Researcher: What kind of surface does this nanobody cover on its target, the loader and inhibitor of G40P protein?

Modeller: It covers several helices and their neighbouring loops, where many acidic side chains lie among aromatic rings and a few basic residues. The structures and binding outcomes here are all computed, and none has been measured.

Researcher: The target sequence is: MDSTEIISQLIQRRKDLHPDDPAIQEIWNEMVEVLKDNEEKTISLFNSSSKEELYWLSEIFEDLSFEFQSKKLIDCLLELQEKSPDIDMEDDILYAKESMNNDQ

The starting nanobody is: QWQLVESGGGLVQAGGSLRLSCTASGFTSSSKYMGWYRQTAGNEREWVAFIDSLFGTYYADSVKGRFTISRDNAKNTVYLQMNSLKPEDTAVYYCATKTASPSGSYSWGQGTPVTVSS

Computed backbone of the complex, before any changes:
């Protein structure tokens, strides 16, 4: 099963849970593990994602920014926000920017 | 930071209905989740219902079928229609918003008391 299909299944599991469900952290960890080793594939996935998929994926933007330490990822997220400003990604993108080291 | 104002609580007989509302202000964007918790004396807050900004709804088993949550994004307002109320629904009801990232946090209202008499 490729990473796109795995992420789609994880989104389905995520959207069925209420916001206090402790299983959410496990789903977040699985998503990050699938994506963290390939930034270009991650960016490609985000750019091909629907608004509904981005709504759920925004929850791991912070963790991926921490893993990648990449301005390229941040630029991708900012472009996604301009294209889809109505799906509540603003705080998650701020957290992703704050996860970057200031020394670079 | 969100400022949340609840209304609609009160005293009602078992079998009756109440409608709670909560208006959020202080942010320029909507929160990912808005919803309701409740708390009885000596117990932890328990979730009651949530609605996401895509209008997906989530209910605790104890209220499913009796309570209905809805959202008006233009007014930043969430509503909880509570029907067929039981004495065990007696609690302080708190409006809440949540961002959904690990660094996100809850914002809470002051609470609105609901008493259901038998």
């Amino acid at each position: 099963m490729d990473s796109t299909e795995i992420i789609s299944q994880l989104i389905q599991r995520r959207k069925d849970l209420h916001p206090d469900d402790p299983a959410i952290q496990e789903i977040w960890n699985e998503m990050v593990e699938v994506l963290k080793d390939n930034e270009e594939k991650t960016i490609s996935l985000f750019n091909s994602s629907s608004k509904e998929e981005l709504y759920w994926l925004s929850e791991i933007f912070e963790d991926l920014s921490f893993e990648f330490q990449s301005k390229k990822l941040i630029d991708c997220l900012l472009e996604l926000q301009e294209k889809s400003p109505d799906i509540d990604m603003e705080d998650d993108i701020l957290y992703a920017k704050e996860s970057m080291n200031n020394d670079q | 930071q969100w400022q949340l104002v609840e209304s609609g609580g009160g005293l009602v007989q078992a079998g009756g209905s109440l409608r709670l509302s909560c208006t959020a202000s202080g942010f320029t964007s909507s929160s990912k989740y808005m919803g309701w918790y409740r708390q009885t004396a000596g117990n932890e807050r328990e979730w009651v219902a949530f609605i996401d900004s895509l209008f997906g709804t989530y209910y605790a088993d104890s209220v499913k079928g009796r309570f209905t949550i809805s959202r008006d994004n233009a007014k930043n307002t969430v509503y909880l229609q509570m029907n067929s109320l039981k004495p065990e629904d007696t609690a302080v009801y708190y409006c809440a918003t949540k961002t959904a990232s690990p660094s996100g946090s809850y914002s809470w209202g002051q609470g609105t008391p609901v008493t259901v008499s038998s």

Numbering runs sequentially along each chain, with no antibody scheme, and each variant is built on and compared with the best design so far. Suppose I claim that S30Y, in CDR1, makes a better binder. Do you agree?

Modeller: I disagree; predicted binding is about equal. Binder S30 hydrogen-bonds to target D88, whereas tyrosine only grazes target D91. Elsewhere, binder Y33 gains a hydrogen bond to target E59, and binder Y58 loses its bond to the backbone of target K15. These changes may offset each other, and S30 stays.

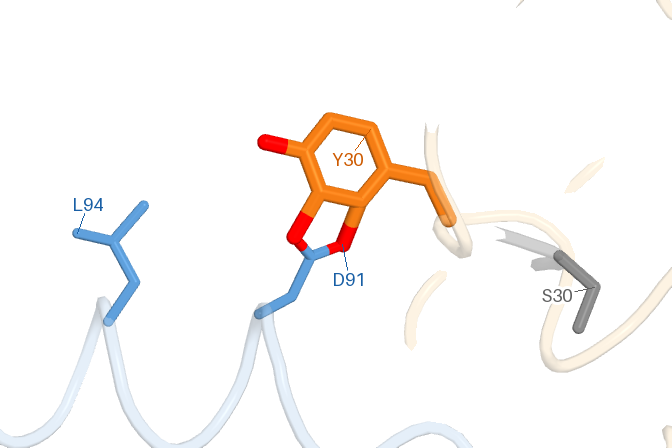
S30Y near target D91 and L94, with the old binder laid onto the new pose, the old side chain gray, the new one orange and target residues blue. These views use one predicted model apiece and draw its polar contacts as dashes; a bond that most other predictions lack is treated as absent in the text.

Researcher: Should T99K, in CDR3, go into affinity maturation?

Modeller: It's optional, as modelled binding seems unaffected. Threonine only brushes target D91 and Y95, while lysine lies against D91 and forms a salt bridge with it. Binder K98 also pairs with target D20. The cost of removing water from these charges may cancel their attraction. T99 is retained.

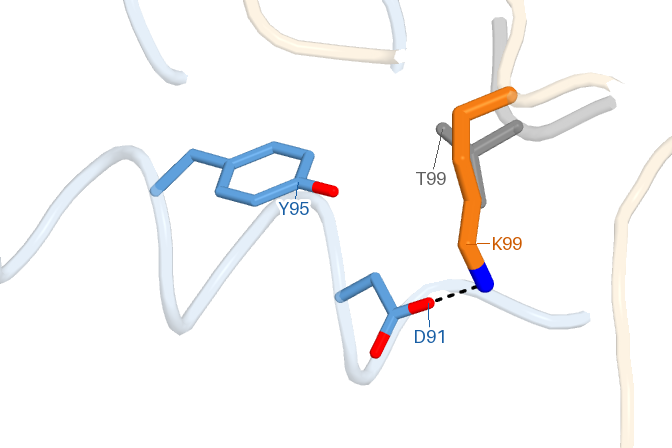
T99K beside target D91 and Y95.

Researcher: What's the verdict on K32L, in CDR1?

Modeller: Unfavourable, with weaker predicted binding. Binder K32 rests against target Y55, shares backbone-mediated hydrogen bonds with it, hydrogen-bonds to target S58 and forms a salt bridge with target D92. Leucine has no charged tip, which probably matters, but the variant has no reliable pose to show what happens.

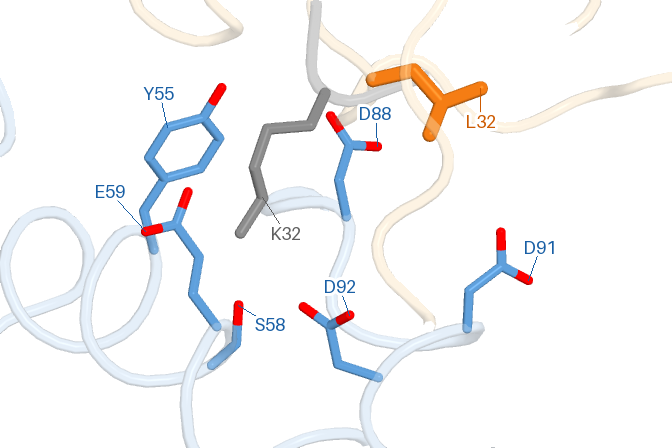
K32L laid onto the earlier design's pose, near target Y55, S58 and D92.

Researcher: Would K32N hurt the binder's grip?

Modeller: Yes, it is expected to weaken binding. Asparagine can hydrogen-bond, but it is neutral and perhaps too short to reach target S58 and D92 as lysine does. Its own contacts are uncertain, since the complex isn't modelled with confidence.

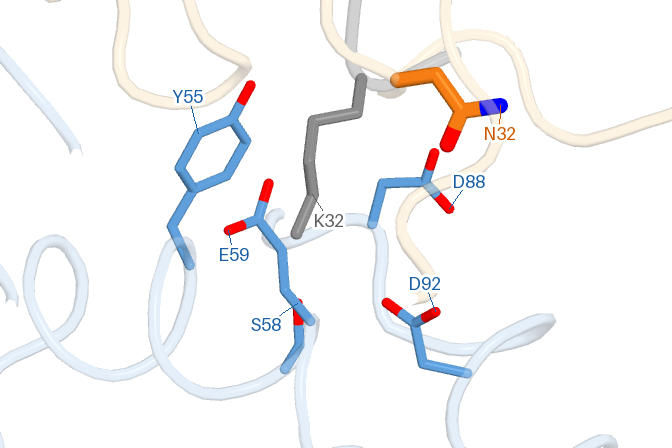
K32N with target Y55, S58, D88 and D92.

Researcher: Does the K32W variant hold onto the target as well as the best design so far?

Modeller: No, it is predicted to hold on less well. Tryptophan offers a broad ring but cannot replace the salt bridge to target D92, and its bulk may fit poorly beside target Y55. No dependable pose is available to check this. K32 stays.

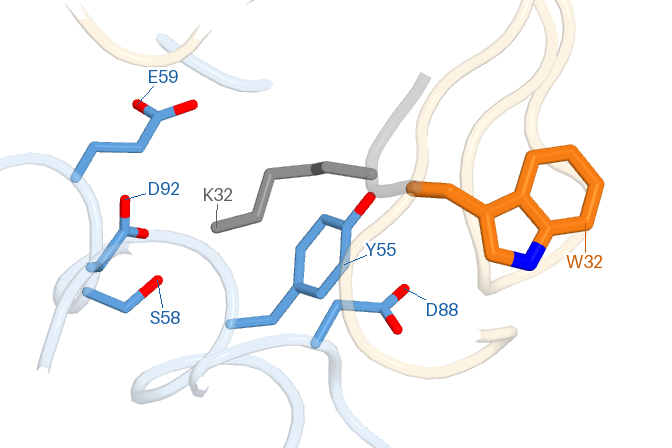
K32W laid onto the earlier design's pose, among target Y55, S58, E59 and D92.

Researcher: Take the claim that S101G, in CDR3, gives a better binder. Agree or disagree?

Modeller: Agree; it is predicted to bind better. Serine hydrogen-bonds to target D92 and sits against Y95, while glycine only skims target W28, E59 and D92. Binder Y33 gains a hydrogen bond to target E59, and binder S53 loses a hydrogen bond to target Y55. Those contacts don't readily explain the gain, though glycine's flexibility may let the loop settle more comfortably. S101G is carried forward.

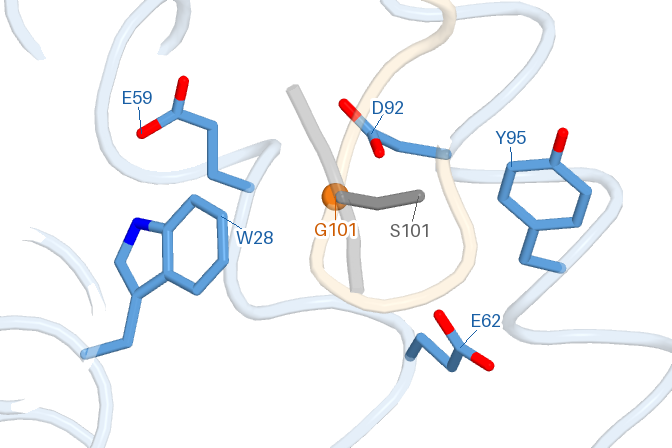
S101G among target W28, E59, D92 and Y95.

Researcher: Does L54H, in CDR2, belong in affinity maturation?

Modeller: No; it seems to undermine computed binding. Leucine lies against the ring of target Y55, a contact that the more polar histidine may make less well. The variant's placement is uncertain, so that remains an inference. L54 stays.

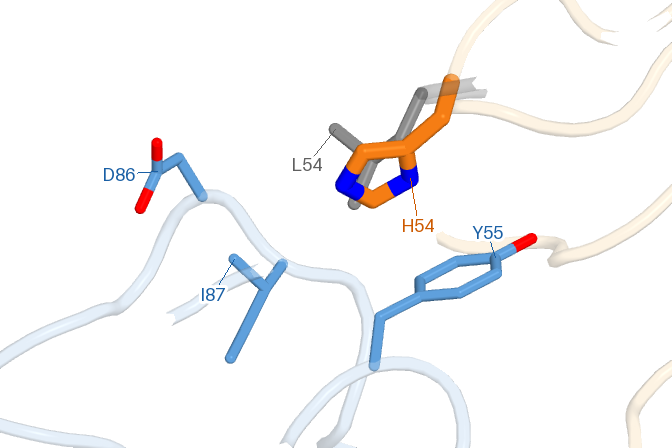
L54H near target Y55, D86 and I87.

Researcher: What's your verdict on K32Y?

Modeller: Strongly unfavourable, with far weaker predicted binding. In the best design so far, lysine keeps its contacts with target Y55, S58 and D92 and also leans on D88. Tyrosine yields no trustworthy pose. Like leucine, asparagine and tryptophan, it removes the positive charge, which is a plausible common cause. K32 is kept.

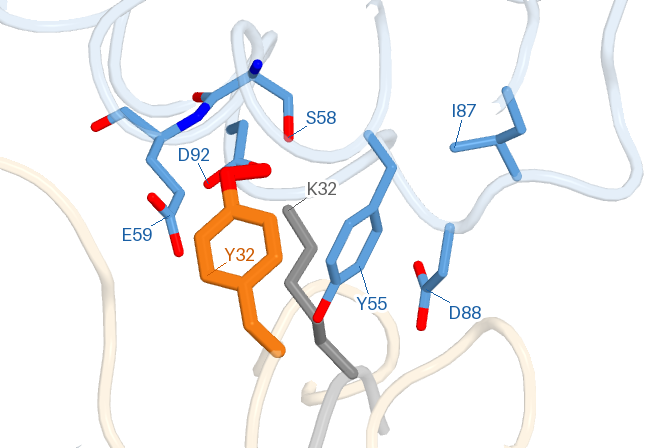
K32Y with target Y55, S58, D88 and D92.

Researcher: Would L54V loosen the binder's grip?

Modeller: Yes, it is predicted to weaken binding greatly. Valine is hydrophobic but shorter than leucine and branched nearer the backbone, so it may fail to reach target Y55. Its contacts can't be assigned reliably. Taken with histidine, this suggests that leucine's shape matters, and L54 remains.

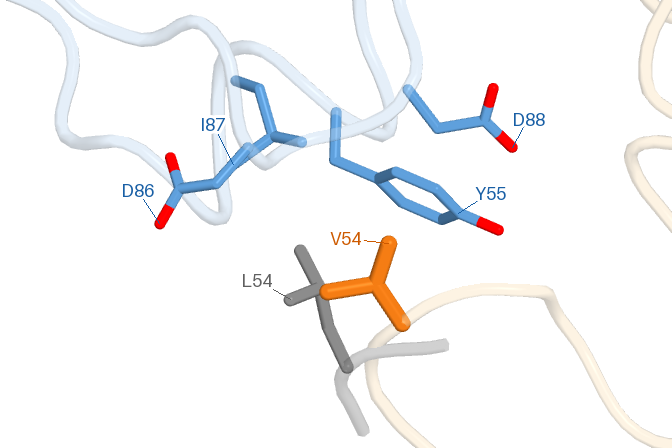
L54V beside target Y55, I87 and D88.

Researcher: With P102R in CDR3, does the binder hold on as well as before?

Modeller: Yes, and even better, according to the prediction. Proline rests against target W28. Arginine preserves that contact, adds hydrogen bonds to target Q25 and N29, and lies against target D63, forming a salt bridge. Its long chain and charged tip appear to suit an aromatic ring with an acid nearby. P102R joins S101G.

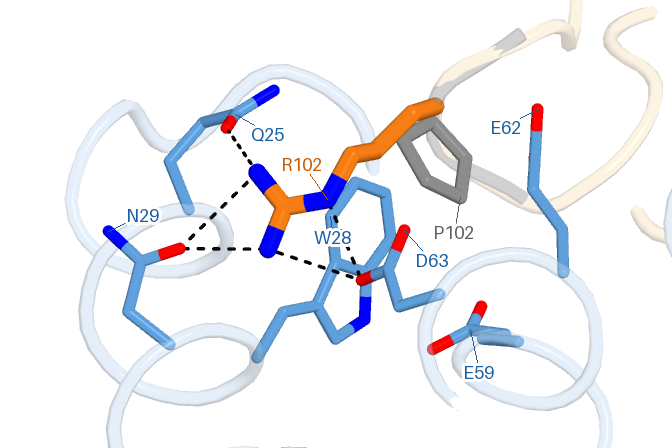
P102R among target Q25, W28, N29 and D63.

Researcher: Say I claim that A100L, also in CDR3, improves the binder. Do you agree?

Modeller: I disagree; it is modelled to bind worse. Both alanine and leucine sit against target E59. Binder K98 gains a hydrogen bond to the backbone of target P19, but binder R102 loses its packing against target W28. The extra bulk may shift the loop, and A100 stays.

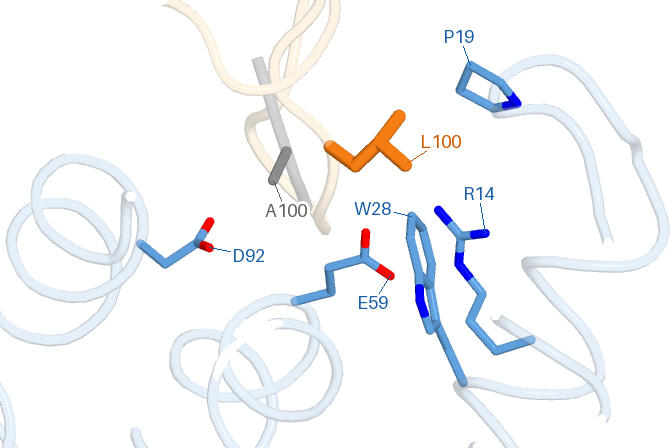
A100L near target P19, W28 and E59.

Researcher: Should Y33R, in CDR1, go into affinity maturation?

Modeller: No; it seems to reduce predicted binding. Tyrosine hydrogen-bonds to target R14 and covers target P19. Arginine forms a salt bridge with target E59, but gives up the P19 contact and brings a positive charge close to R14. Those costs apparently outweigh even the contacts gained elsewhere: binder D52 hydrogen-bonds to target Y55, and binder L54 and F55 meet target I87 and E52, respectively. The substitution is dropped.

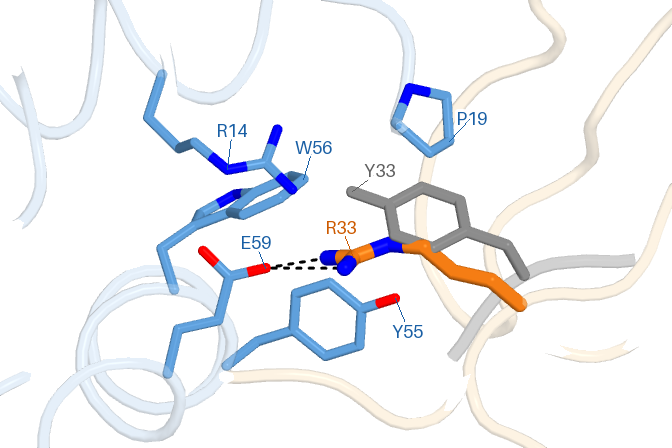
Y33R with target R14, P19 and E59.

Researcher: How do you judge S103R, in CDR3?

Modeller: Unfavourably, as computed binding is weaker. Serine hydrogen-bonds to target E62 through its backbone and side chain, and touches target Y95. Arginine keeps the Y95 contact, lies along E62 and forms salt bridges with target E62 and E98, while binder K98 gains a hydrogen bond to the backbone of target P19. The lost hydrogen bonds to E62 may anchor the loop better than the new charge pairs do. S103 stays.

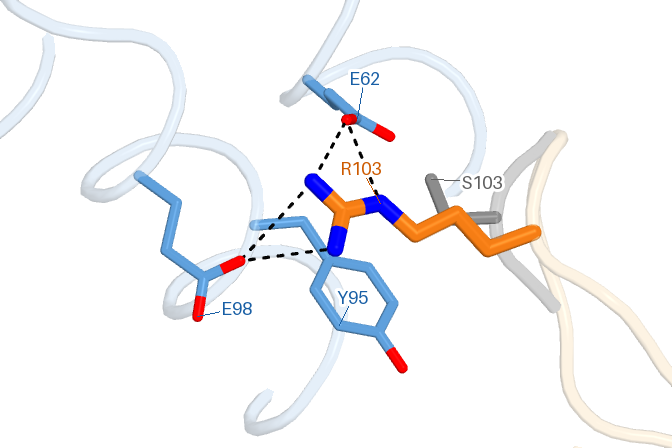
S103R beside target E62, Y95 and E98.

Researcher: Would S29K, in CDR1, hurt the grip?

Modeller: No, binding is expected to hold steady. Serine has only a glancing contact with target D88. Lysine rests against target E90 without forming a salt bridge, probably too peripheral a contact to matter. S29 is retained.

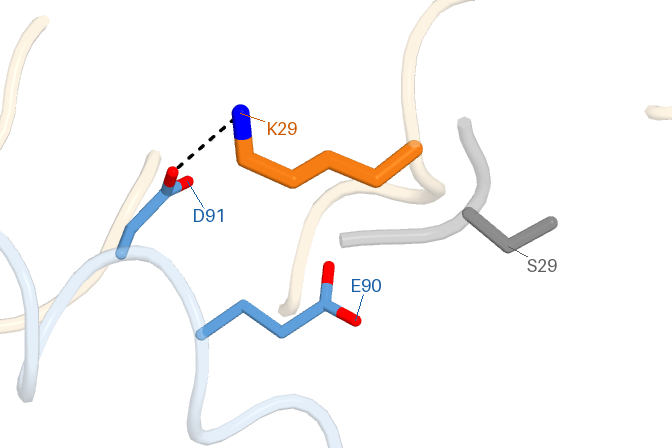
S29K near target E90 and D91.

Researcher: Does the R102H variant hold the target as well as the best design so far?

Modeller: No, its predicted hold is weaker. Arginine's hydrogen bonds to target Q25 and N29, packing against W28 and salt bridge with D63 give way to faint contacts across that patch. Histidine is shorter and mostly neutral, so it probably lacks both the reach and the charge. R102 stays.

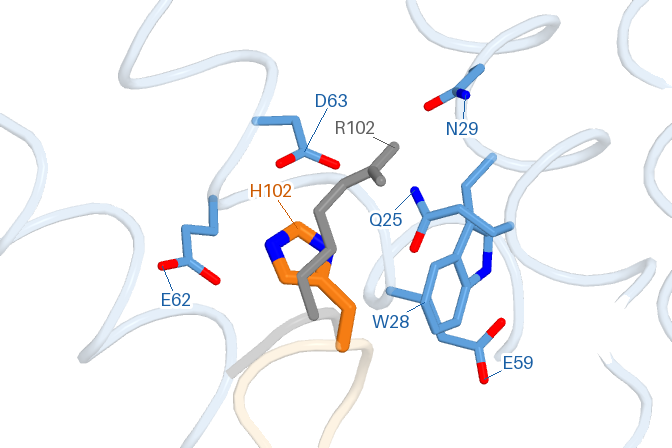
R102H among target Q25, W28, N29 and D63.

Researcher: Consider the claim that Y106P, in CDR3, makes a better binder. Agree or disagree?

Modeller: Disagree; modelled binding is about equal. Tyrosine hydrogen-bonds to target D20, while proline makes no consistent contact with the target. Binder K32 gains a hydrogen bond to the backbone of target D88. That may compensate, or the tyrosine's bond may contribute little. Y106 is kept.

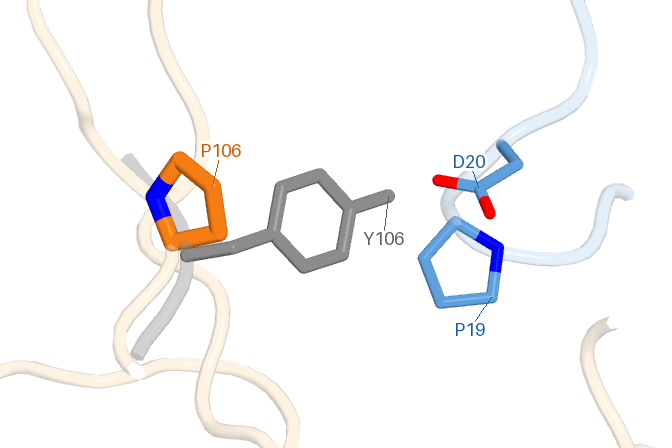
Y106P beside target P19 and D20.

Researcher: Is Y33F one to take into affinity maturation?

Modeller: Yes; it seems to boost predicted binding. Removing the hydroxyl ends the hydrogen bond to target R14, but the ring stays against target P19 and now also meets W56. With the arginine result, this suggests that nonpolar packing is worth more here than polar bonding. Y33F is carried forward.

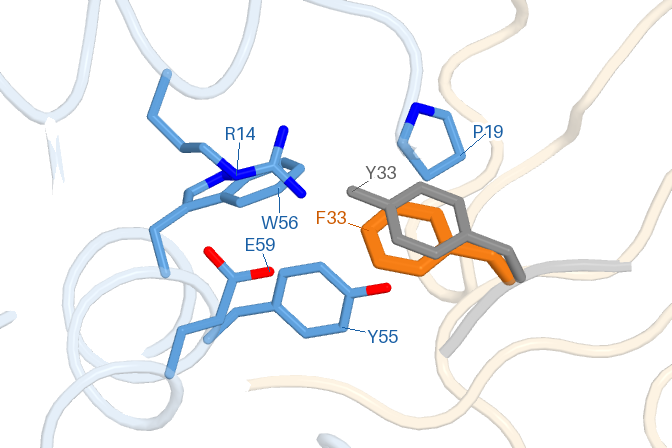
Y33F with target R14, P19 and W56.

Researcher: What's the verdict on S53T, in CDR2?

Modeller: Neutral, with predicted binding essentially unchanged. Serine sits against target Y55, bonds to it through the backbone and hydrogen-bonds to target D88. Threonine keeps all this, adding a side-chain hydrogen bond to Y55 and packing against D88. The contacts don't explain why no benefit follows. S53 stays.

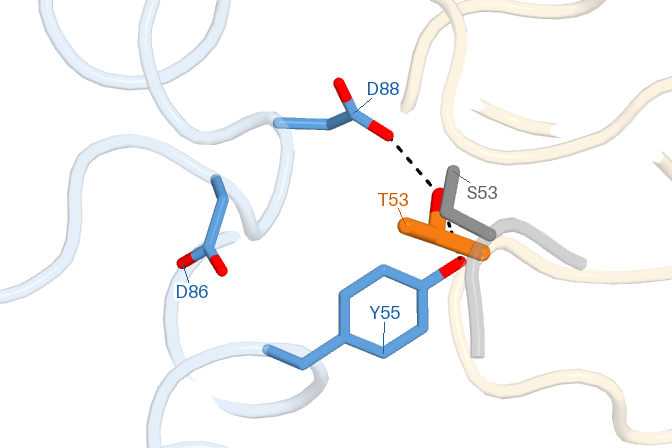
S53T near target Y55, D86 and D88.

Researcher: Which design is best overall?

Modeller: The one carrying S101G, P102R and Y33F, which is predicted to bind far better than the start and has a confidently modelled interface. Its sequence is: QWQLVESGGGLVQAGGSLRLSCTASGFTSSSKFMGWYRQTAGNEREWVAFIDSLFGTYYADSVKGRFTISRDNAKNTVYLQMNSLKPEDTAVYYCATKTAGRSGSYSWGQGTPVTVSS

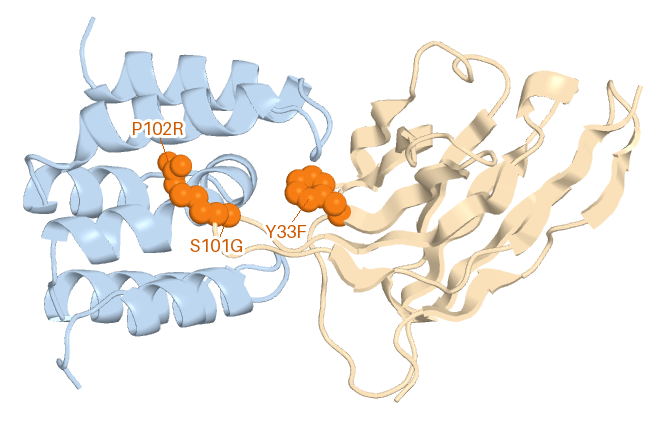
The whole final complex, with the target pale blue, the binder pale orange and the changes Y33F, S101G and P102R marked by orange spheres.

Researcher: So what does this target want from a binder?

Modeller: The predictions favour long, positively charged side chains at particular sites: binder K32 running past target Y55 to S58 and D92, and binder R102 spanning target W28 and D63. They favour well-fitted nonpolar groups too, with binder F33 against target P19 and W56, and binder L54 against target E52 and Y55. Around R102 they prefer small residues: alanine at 100, glycine at 101 and a serine at 103 that hydrogen-bonds to target E62. Binder Y37, W47, F50 and Y58 cover the target stretch from K15 to D20, though no variant tests their contribution.

The predictions argue against removing the charge at binder position 32 or 102, reshaping L54, enlarging A100 or S103, or placing arginine beside target R14. The substitutions at binder positions 29, 30, 53, 99 and 106 make little difference. Although this surface is acidic, an added salt bridge doesn't by itself improve predicted binding. Positive charge is favoured where it reaches an acid while preserving the packing and hydrogen bonds around it.